The target is a thioredoxin family protein from Pseudomonadota.

Target sequence: MPTETPELFKDFSAPSLVLPGVDGSSVDLYESINRHQPKAFLVMFICNHCPYVKAILTKLVIEGQKLSKAGIPIFAICSNDAEEYPEDSFENMKLIAARYKFPFPYLRDETQKVAKDFGAVCTPDFFGFNSHKILKYRGRLDDSGKIYKEGGKSELTEAMIEIAQTGTYKKPQIPSIGCSIKWKNP

Starting binder sequence: QSPSEDEFEARFDQLMAHIEILADFRENGGAEDEEEYRQLLQNILDLRKDFASNEEGREFMIRKLAQ

Here is the predicted structure of the unmutated complex.
Amino acid sequence: MPTETPELFKDFSAPSLVLPGVDGSSVDLYESINRHQPKAFLVMFICNHCPYVKAILTKLVIEGQKLSKAGIPIFAICSNDAEEYPEDSFENMKLIAARYKFPFPYLRDETQKVAKDFGAVCTPDFFGFNSHKILKYRGRLDDSGKIYKEGGKSELTEAMIEIAQTGTYKKPQIPSIGCSIKWKNP
Amino acid sequence: QSPSEDEFEARFDQLMAHIEILADFRENGGAEDEEEYRQLLQNILDLRKDFASNEEGREFMIRKLAQ
Repeated sequence: MPTETPELFKDFSAPSLVLPGVDGSSVDLYESINRHQPKAFLVMFICNHCPYVKAILTKLVIEGQKLSKAGIPIFAICSNDAEEYPEDSFENMKLIAARYKFPFPYLRDETQKVAKDFGAVCTPDFFGFNSHKILKYRGRLDDSGKIYKEGGKSELTEAMIEIAQTGTYKKPQIPSIGCSIKWKNP
Repeated sequence: QSPSEDEFEARFDQLMAHIEILADFRENGGAEDEEEYRQLLQNILDLRKDFASNEEGREFMIRKLAQ
């Protein structure tokens, strides 16, 4: 059953996180932001098994490359219960990141605390923040959600660039649709 | 896996994902409207064509289905 993301909660501040990445590093969100001083950054919840992620993953990587070149860091997180969903294991996260050549870290949220702190509900779930760590985008990648369209505009990319330039985004935000996050203790 | 194998694996994932989304769409009483349904079906047909249209794609599919 697909899940839609909620409307953006006004004035939500990005929680801190420190998570292991598939490259063997430990990624500290606040440390990275303080070091790089970006004008916007993206935290997104994805996984390996969800068809709604798989359907858009090639496009997401292309858009992620654009955002990285624009100085907008991205942090991808998998929070799913990997015991019940073995495809979402850390080893398979390594495989997927390598197969698709992720231009961003792919982080394991083993305790699911980070997903809960962000209020993540599904995969994919995108959280676009401005330079003050205030949530300004909680919408979909583009109009290729359930319906794949080659060459379509990315609403996420447009929003993140505008947030980097102006600190906000005023256009309507269409919910992301995905698989519910697979909680260990539902 | 070689670069071409990774690319075919990603395309296969995308194809299977669209088939699963179409099945979910039908099961949950999604819109039978012409635009959403036609686009999902068209995406599946387009992705299948990528495998049928050349020898590497056909060979990949044969190996994949043998697993």

All structures here are computed, and every effect on binding is a judgment from the modelled interface rather than a measurement.

## Trial 1: position 18

What happens when the binder's histidine 18 is changed to phenylalanine? Predicted binding is stronger, and this design becomes the parent. His18, in the first helix, lies against the target's Ala55 and Tyr148, whereas Phe18 meets Ala55 and Gly145. A nonpolar ring plausibly suits these small residues better. The binder's second helix also gains contacts: Asn43 hydrogen-bonds to the target's Lys146 backbone, Asp46 touches Tyr148, and Asp50 hydrogen-bonds to that tyrosine.

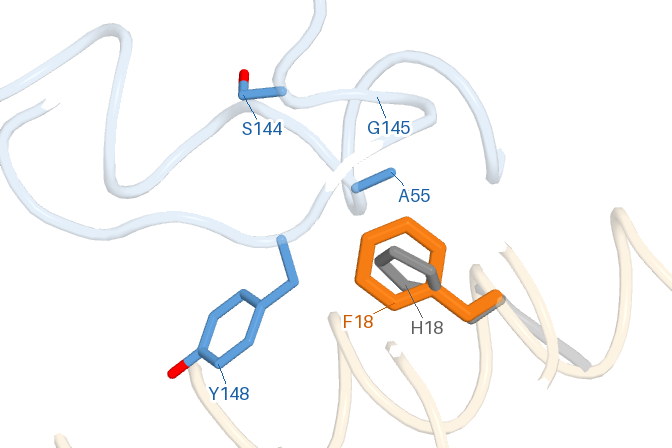
Histidine 18 to phenylalanine near the target's Ala55, Gly145 and Tyr148, with the old side chain gray, the new one orange and target residues blue. Throughout, dashed lines are the polar contacts of just the one model drawn; the text goes by what most predictions agree on, which may be fewer bonds.

## Trial 2: position 14

How does glutamine 14 to asparagine fare? The mutation is predicted to destabilize the complex severely, leaving no reliable pose. The parent's Gln14 hydrogen-bonds to the target's Ala55 backbone and rests against Ala55 and Tyr148. Asparagine has the same amide but is one carbon shorter, so it may fall short of that backbone.

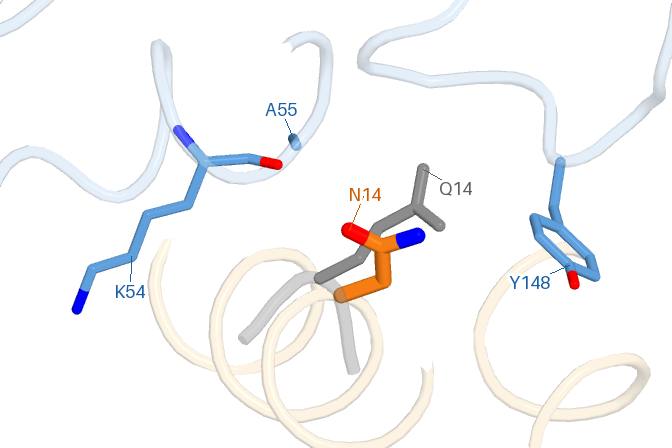
Glutamine 14 to asparagine, with the target's Lys54, Ala55 and Tyr148.

## Trial 3: position 6

What does aspartate 6 to glutamate do? The modelled interface deteriorates. Asp6, early in the first helix, sits against the target's Arg99, while Glu6 only grazes Lys101. The binder's Gln14 and Asp50 also lose their contacts with the target's Tyr148. Since the charge is unchanged, the extra length seems to be the difficulty.

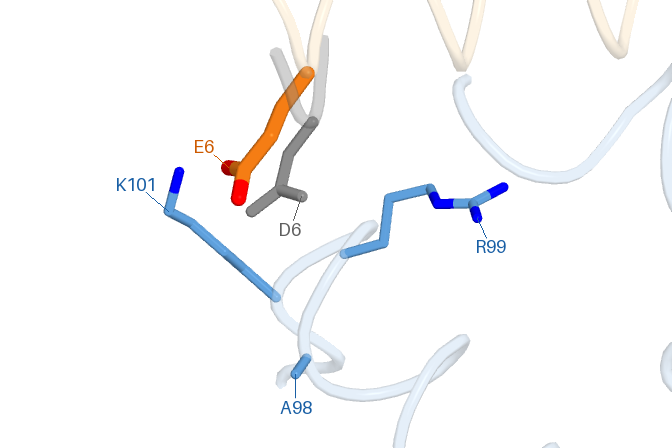
Aspartate 6 to glutamate, with the target's Arg99 and Lys101.

## Trial 4: position 39

What follows from glutamine 39 to asparagine? Predicted binding is essentially unchanged, and the parent is kept. Gln39, in the second helix, leans on the target's Ile147, whereas the shorter Asn39 just brushes Lys146 and Ile147. Close contact here appears to contribute little.

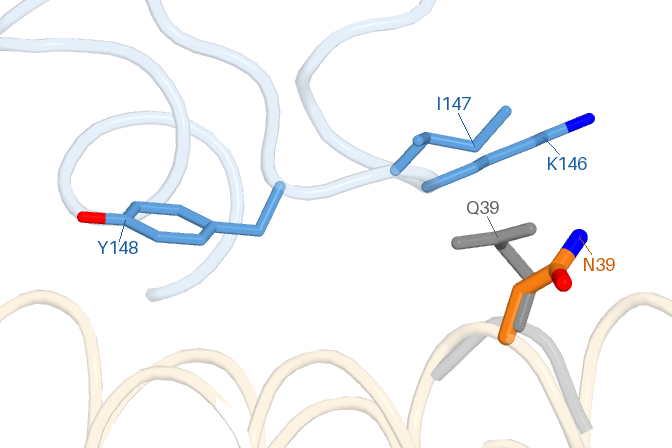
Glutamine 39 to asparagine, beside the target's Lys146, Ile147 and Tyr148.

## Trial 5: positions 43 and 47

What if asparagine 43 to tyrosine is combined with leucine 47 to isoleucine? The pair is predicted to impair binding greatly, and the binder's placement becomes uncertain. The parent's Asn43 hydrogen-bonds to the backbone of the target's Lys146 and Tyr148, and Leu47 lies against Tyr148. A bulky tyrosine is unlikely to reproduce those bonds, and isoleucine branches closer to the helix backbone. Either could be responsible.

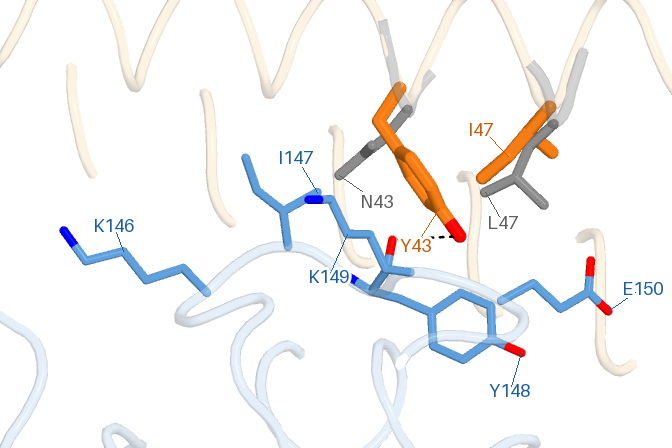
Asparagine 43 to tyrosine and leucine 47 to isoleucine, along the target's Lys146 to Glu150.

## Trial 6: positions 17 and 18

How does the binder respond to alanine 17 to valine with phenylalanine 18 to tyrosine? Predicted binding is far weaker, and no dependable pose emerges. The parent's Ala17 nestles among the target's Pro51, Lys54 and Ala55, where valine may be too wide. Tyrosine adds a hydroxyl that could be hard to accommodate near the target's Ala55 and Gly145. The two effects cannot be separated.

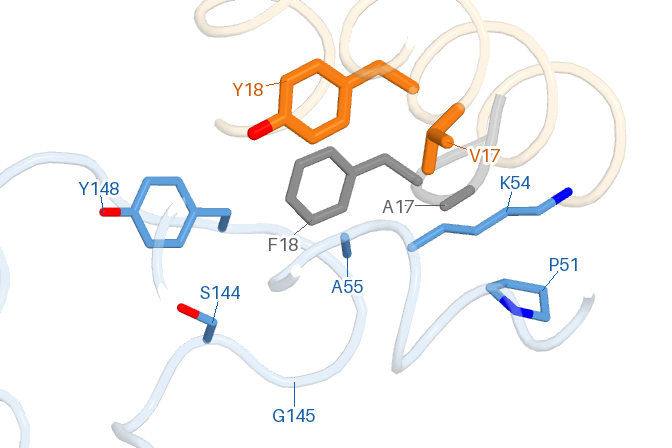
Alanine 17 to valine and phenylalanine 18 to tyrosine, with the target's Pro51, Lys54, Ala55 and Gly145.

## Trial 7: positions 10 and 36

What comes of alanine 10 to isoleucine with glutamate 36 to aspartate? The modelled interface improves, and both mutations pass into the new parent. Ala10 touches the target's Tyr100, and Ile10 reaches Arg99 too, probably burying more nonpolar surface. Asp36 keeps Glu36's salt bridge to the target's Lys146 and adds close contact with it. The binder's salt bridge to Arg99 also shifts from Asp13 to Asp6. Neither mutation is tried alone, so the gain belongs to the pair.

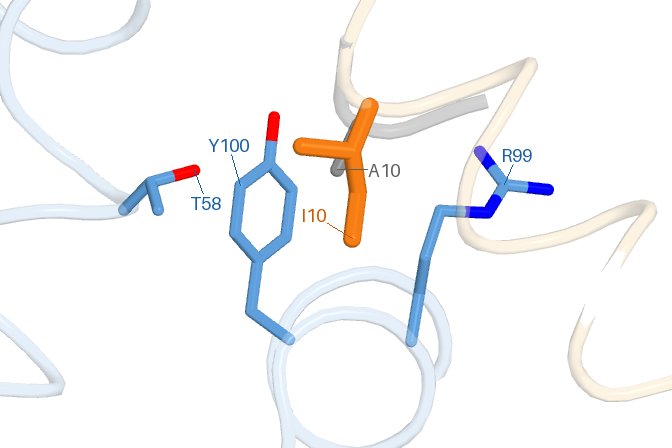
Alanine 10 to isoleucine, with the target's Thr58, Arg99 and Tyr100.

## Trial 8: positions 14 and 47

What is the effect of glutamine 14 to aspartate with leucine 47 to tyrosine? They are predicted to destabilize the complex greatly. Asp14 hydrogen-bonds to the target's Thr58, giving up Gln14's bond to the Ala55 backbone and its contact with Tyr148. Tyr47 meets Tyr148 as Leu47 does, but the binder's Asn43 no longer rests against it. The result fits a need for glutamine at 14, though Tyr47 may share the blame.

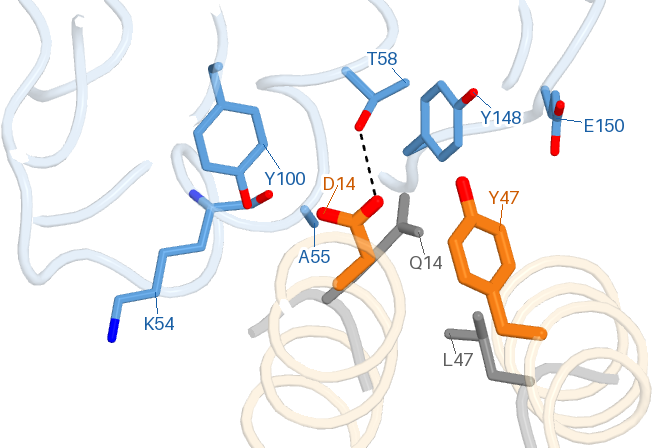
Glutamine 14 to aspartate and leucine 47 to tyrosine, with the target's Ala55, Thr58 and Tyr148.

## Trial 9: position 17

Does alanine 17 to glycine make a difference? Predicted binding holds about level, so the parent stays. Ala17 fits against the target's Pro51, Lys54 and Ala55, while Gly17 only skims Pro51 and Lys54. The methyl group therefore seems dispensable.

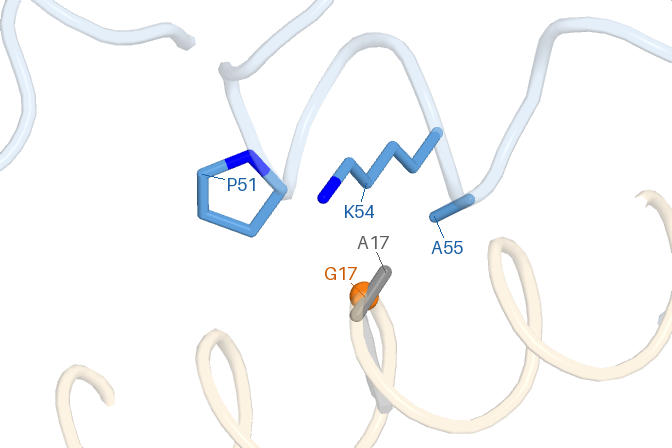
Alanine 17 to glycine, facing the target's Pro51, Lys54 and Ala55.

## Trial 10: positions 17 and 20

How do alanine 17 to leucine and glutamate 20 to aspartate fare together? The modelled interface deteriorates sharply, with no trustworthy pose. Both of the parent's residues touch the target's Pro51. Leucine may push the first helix away from it, and the shorter aspartate may lose contact, but neither is isolated.

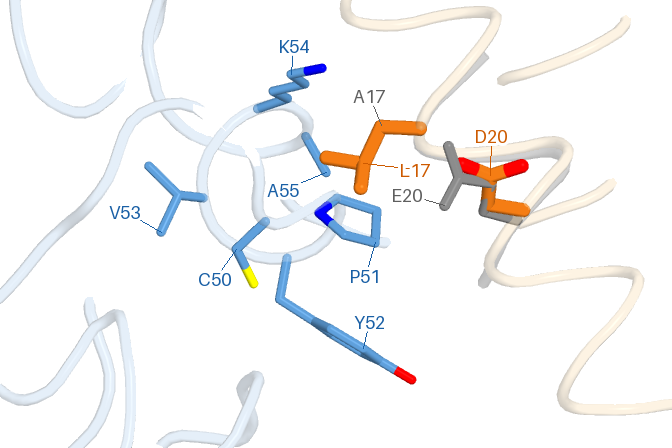
Alanine 17 to leucine and glutamate 20 to aspartate, laid onto the parent's pose near the target's Pro51, Lys54 and Ala55.

## Trial 11: positions 9 and 10

What happens with glutamate 9 to glutamine and isoleucine 10 to phenylalanine? Predicted binding is much weaker. Gln9 still touches the target's Arg99, and Phe10 still meets Arg99 and Tyr100. However, the binder's Asp6 loses its hold on Arg99, salt bridge included. The larger ring might displace this end of the helix, or the lost negative charge might matter.

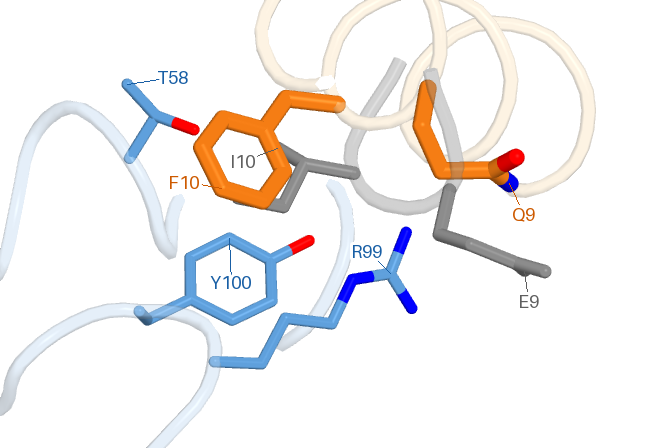
Glutamate 9 to glutamine and isoleucine 10 to phenylalanine, with the target's Arg99 and Tyr100.

## Trial 12: position 9

What about glutamate 9 to glutamine alone? The modelled interface is about as good as the parent's, which is retained. Gln9 lies against the target's Arg99 as Glu9 does, although the binder's Asp13 loses its hydrogen bond to Tyr100. The charge at 9 appears optional, which points to Phe10 as the main problem in the previous trial.

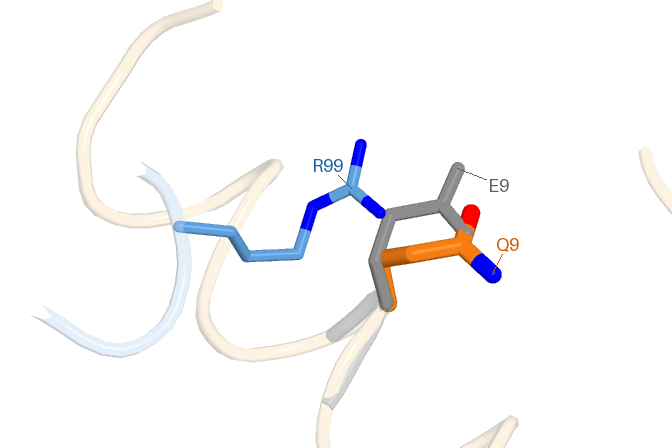
Glutamate 9 to glutamine, beside the target's Arg99.

## Trial 13: positions 14 and 17

What results from glutamine 14 to lysine with alanine 17 to lysine? The mutations are predicted to impair binding severely, and the binder has no convincing placement. They replace the amide that bonds to the target's Ala55 backbone and the small side chain beside Pro51 and Lys54. Crowding and repulsion from the target's Lys54 are both plausible causes.

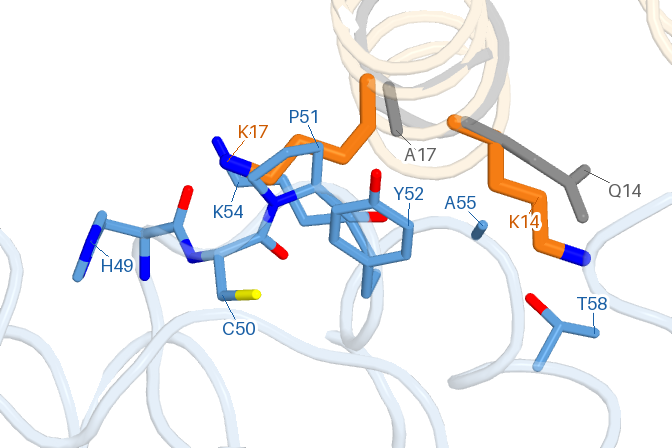
Glutamine 14 and alanine 17, each to lysine, laid onto the parent's pose near the target's Pro51, Lys54 and Ala55.

## Trial 14: positions 9 and 13

What do glutamate 9 to aspartate and aspartate 13 to glutamate do together? Predicted binding is weaker. Glu13 keeps Asp13's hydrogen bond to the target's Tyr100 and adds a salt bridge to Arg99. But Asp9 has only a faint contact with Arg99 compared with Glu9, and the binder's Asp6 loses both its contact and its salt bridge there. The new bridge apparently fails to compensate.

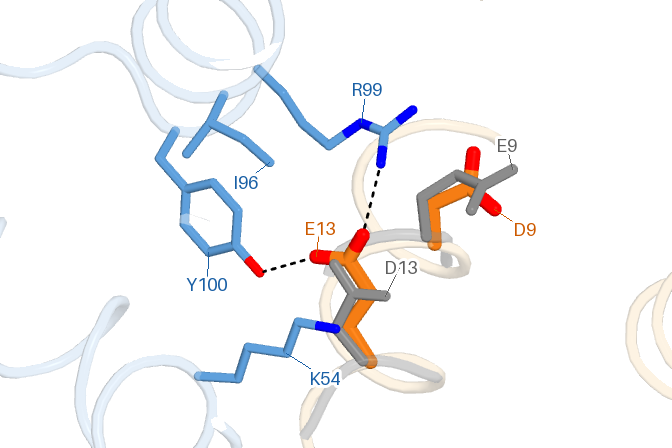
Glutamate 9 to aspartate and aspartate 13 to glutamate, with the target's Arg99 and Tyr100.

## Trial 15: positions 6 and 9

How does aspartate 6 to glutamate fare alongside glutamate 9 to phenylalanine? This combination is predicted to destabilize the complex. Glu6 keeps the salt bridge to the target's Arg99 but lacks Asp6's close fit, while Phe9 takes over Glu9's contact with Arg99. The binder's Asp13 also loses its bond to Tyr100. As in trial 3, aspartate looks preferable at 6, though Phe9 may contribute.

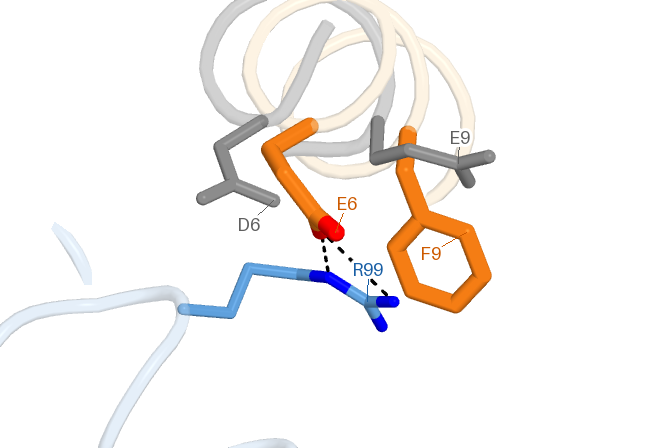
Aspartate 6 to glutamate and glutamate 9 to phenylalanine, around the target's Arg99.

## Trial 16: position 25

What does phenylalanine 25 to tyrosine change? Predicted binding hardly moves, and the parent remains. Phe25 grazes the target's Tyr52, and Tyr25 grazes Lys146 instead. The position seems too peripheral for a hydroxyl to matter.

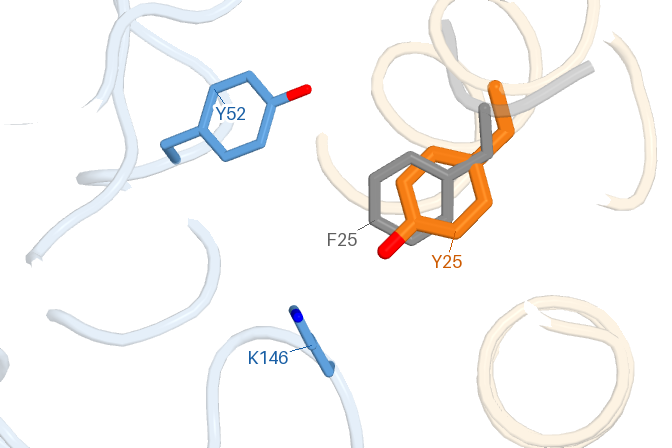
Phenylalanine 25 to tyrosine, with the target's Tyr52 and Lys146.

## Trial 17: positions 31 and 56

What follows from alanine 31 to arginine with glutamate 56 to lysine? The pair is predicted to stabilize the complex, and both mutations are kept. Position 31 lies in a binder loop and 56 in the third helix, and neither touches the target steadily before or after. The acidic binder becomes less negative, but the contacts do not explain the gain.

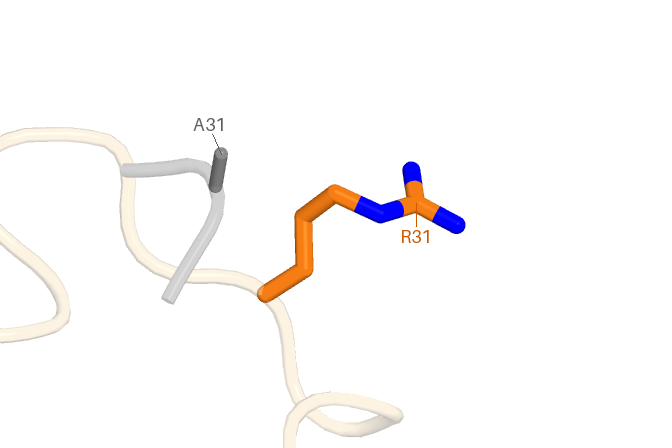
Alanine 31 to arginine, with the old binder laid onto the new pose and no target residue near enough to draw.

## What this target wants

The best design carries Ile10, Phe18, Arg31, Asp36 and Lys56. Its modelled interface is confident, and its predicted binding is far stronger than the starting design's.

Final binder sequence: QSPSEDEFEIRFDQLMAFIEILADFRENGGREDEEDYRQLLQNILDLRKDFASNEKGREFMIRKLAQ

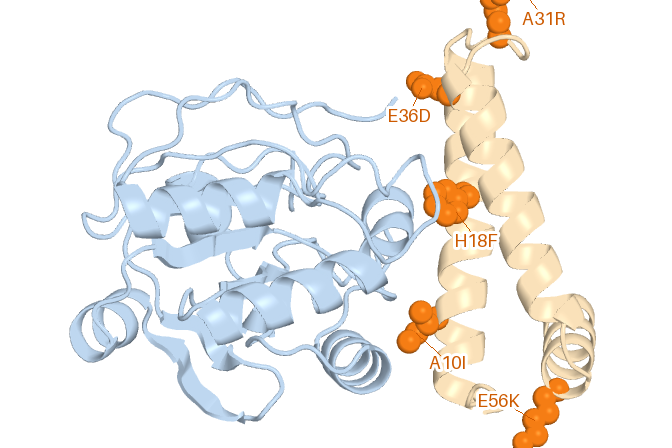
The whole final complex, with the target pale blue, the binder pale orange and side chains that differ from the start as orange spheres.

On the binder's first helix, the predictions favor Asp6 against the target's Arg99, a medium-sized nonpolar residue such as Ile10 against Arg99 and Tyr100, Gln14 bonded to the Ala55 backbone, and Phe18 over Ala55 and Gly145. Position 17 appears to need a small residue, though larger ones are tried only alongside other mutations. The binder's Ile21 and Asp24 also meet the target's Tyr52, but are untested.

On the second helix, the favored design has Asp36 paired with the target's Lys146, Asn43 bonded to the loop backbone, and Asp46, Leu47 and Asp50 around Tyr148. Conservative changes at binder positions 9, 25 and 39 can be neutral.

The predictions argue against lengthening Asp6 or shortening Gln14 and, less certainly, against an aromatic ring at 10, bulk at 17, or replacing Asn43 and Leu47 together.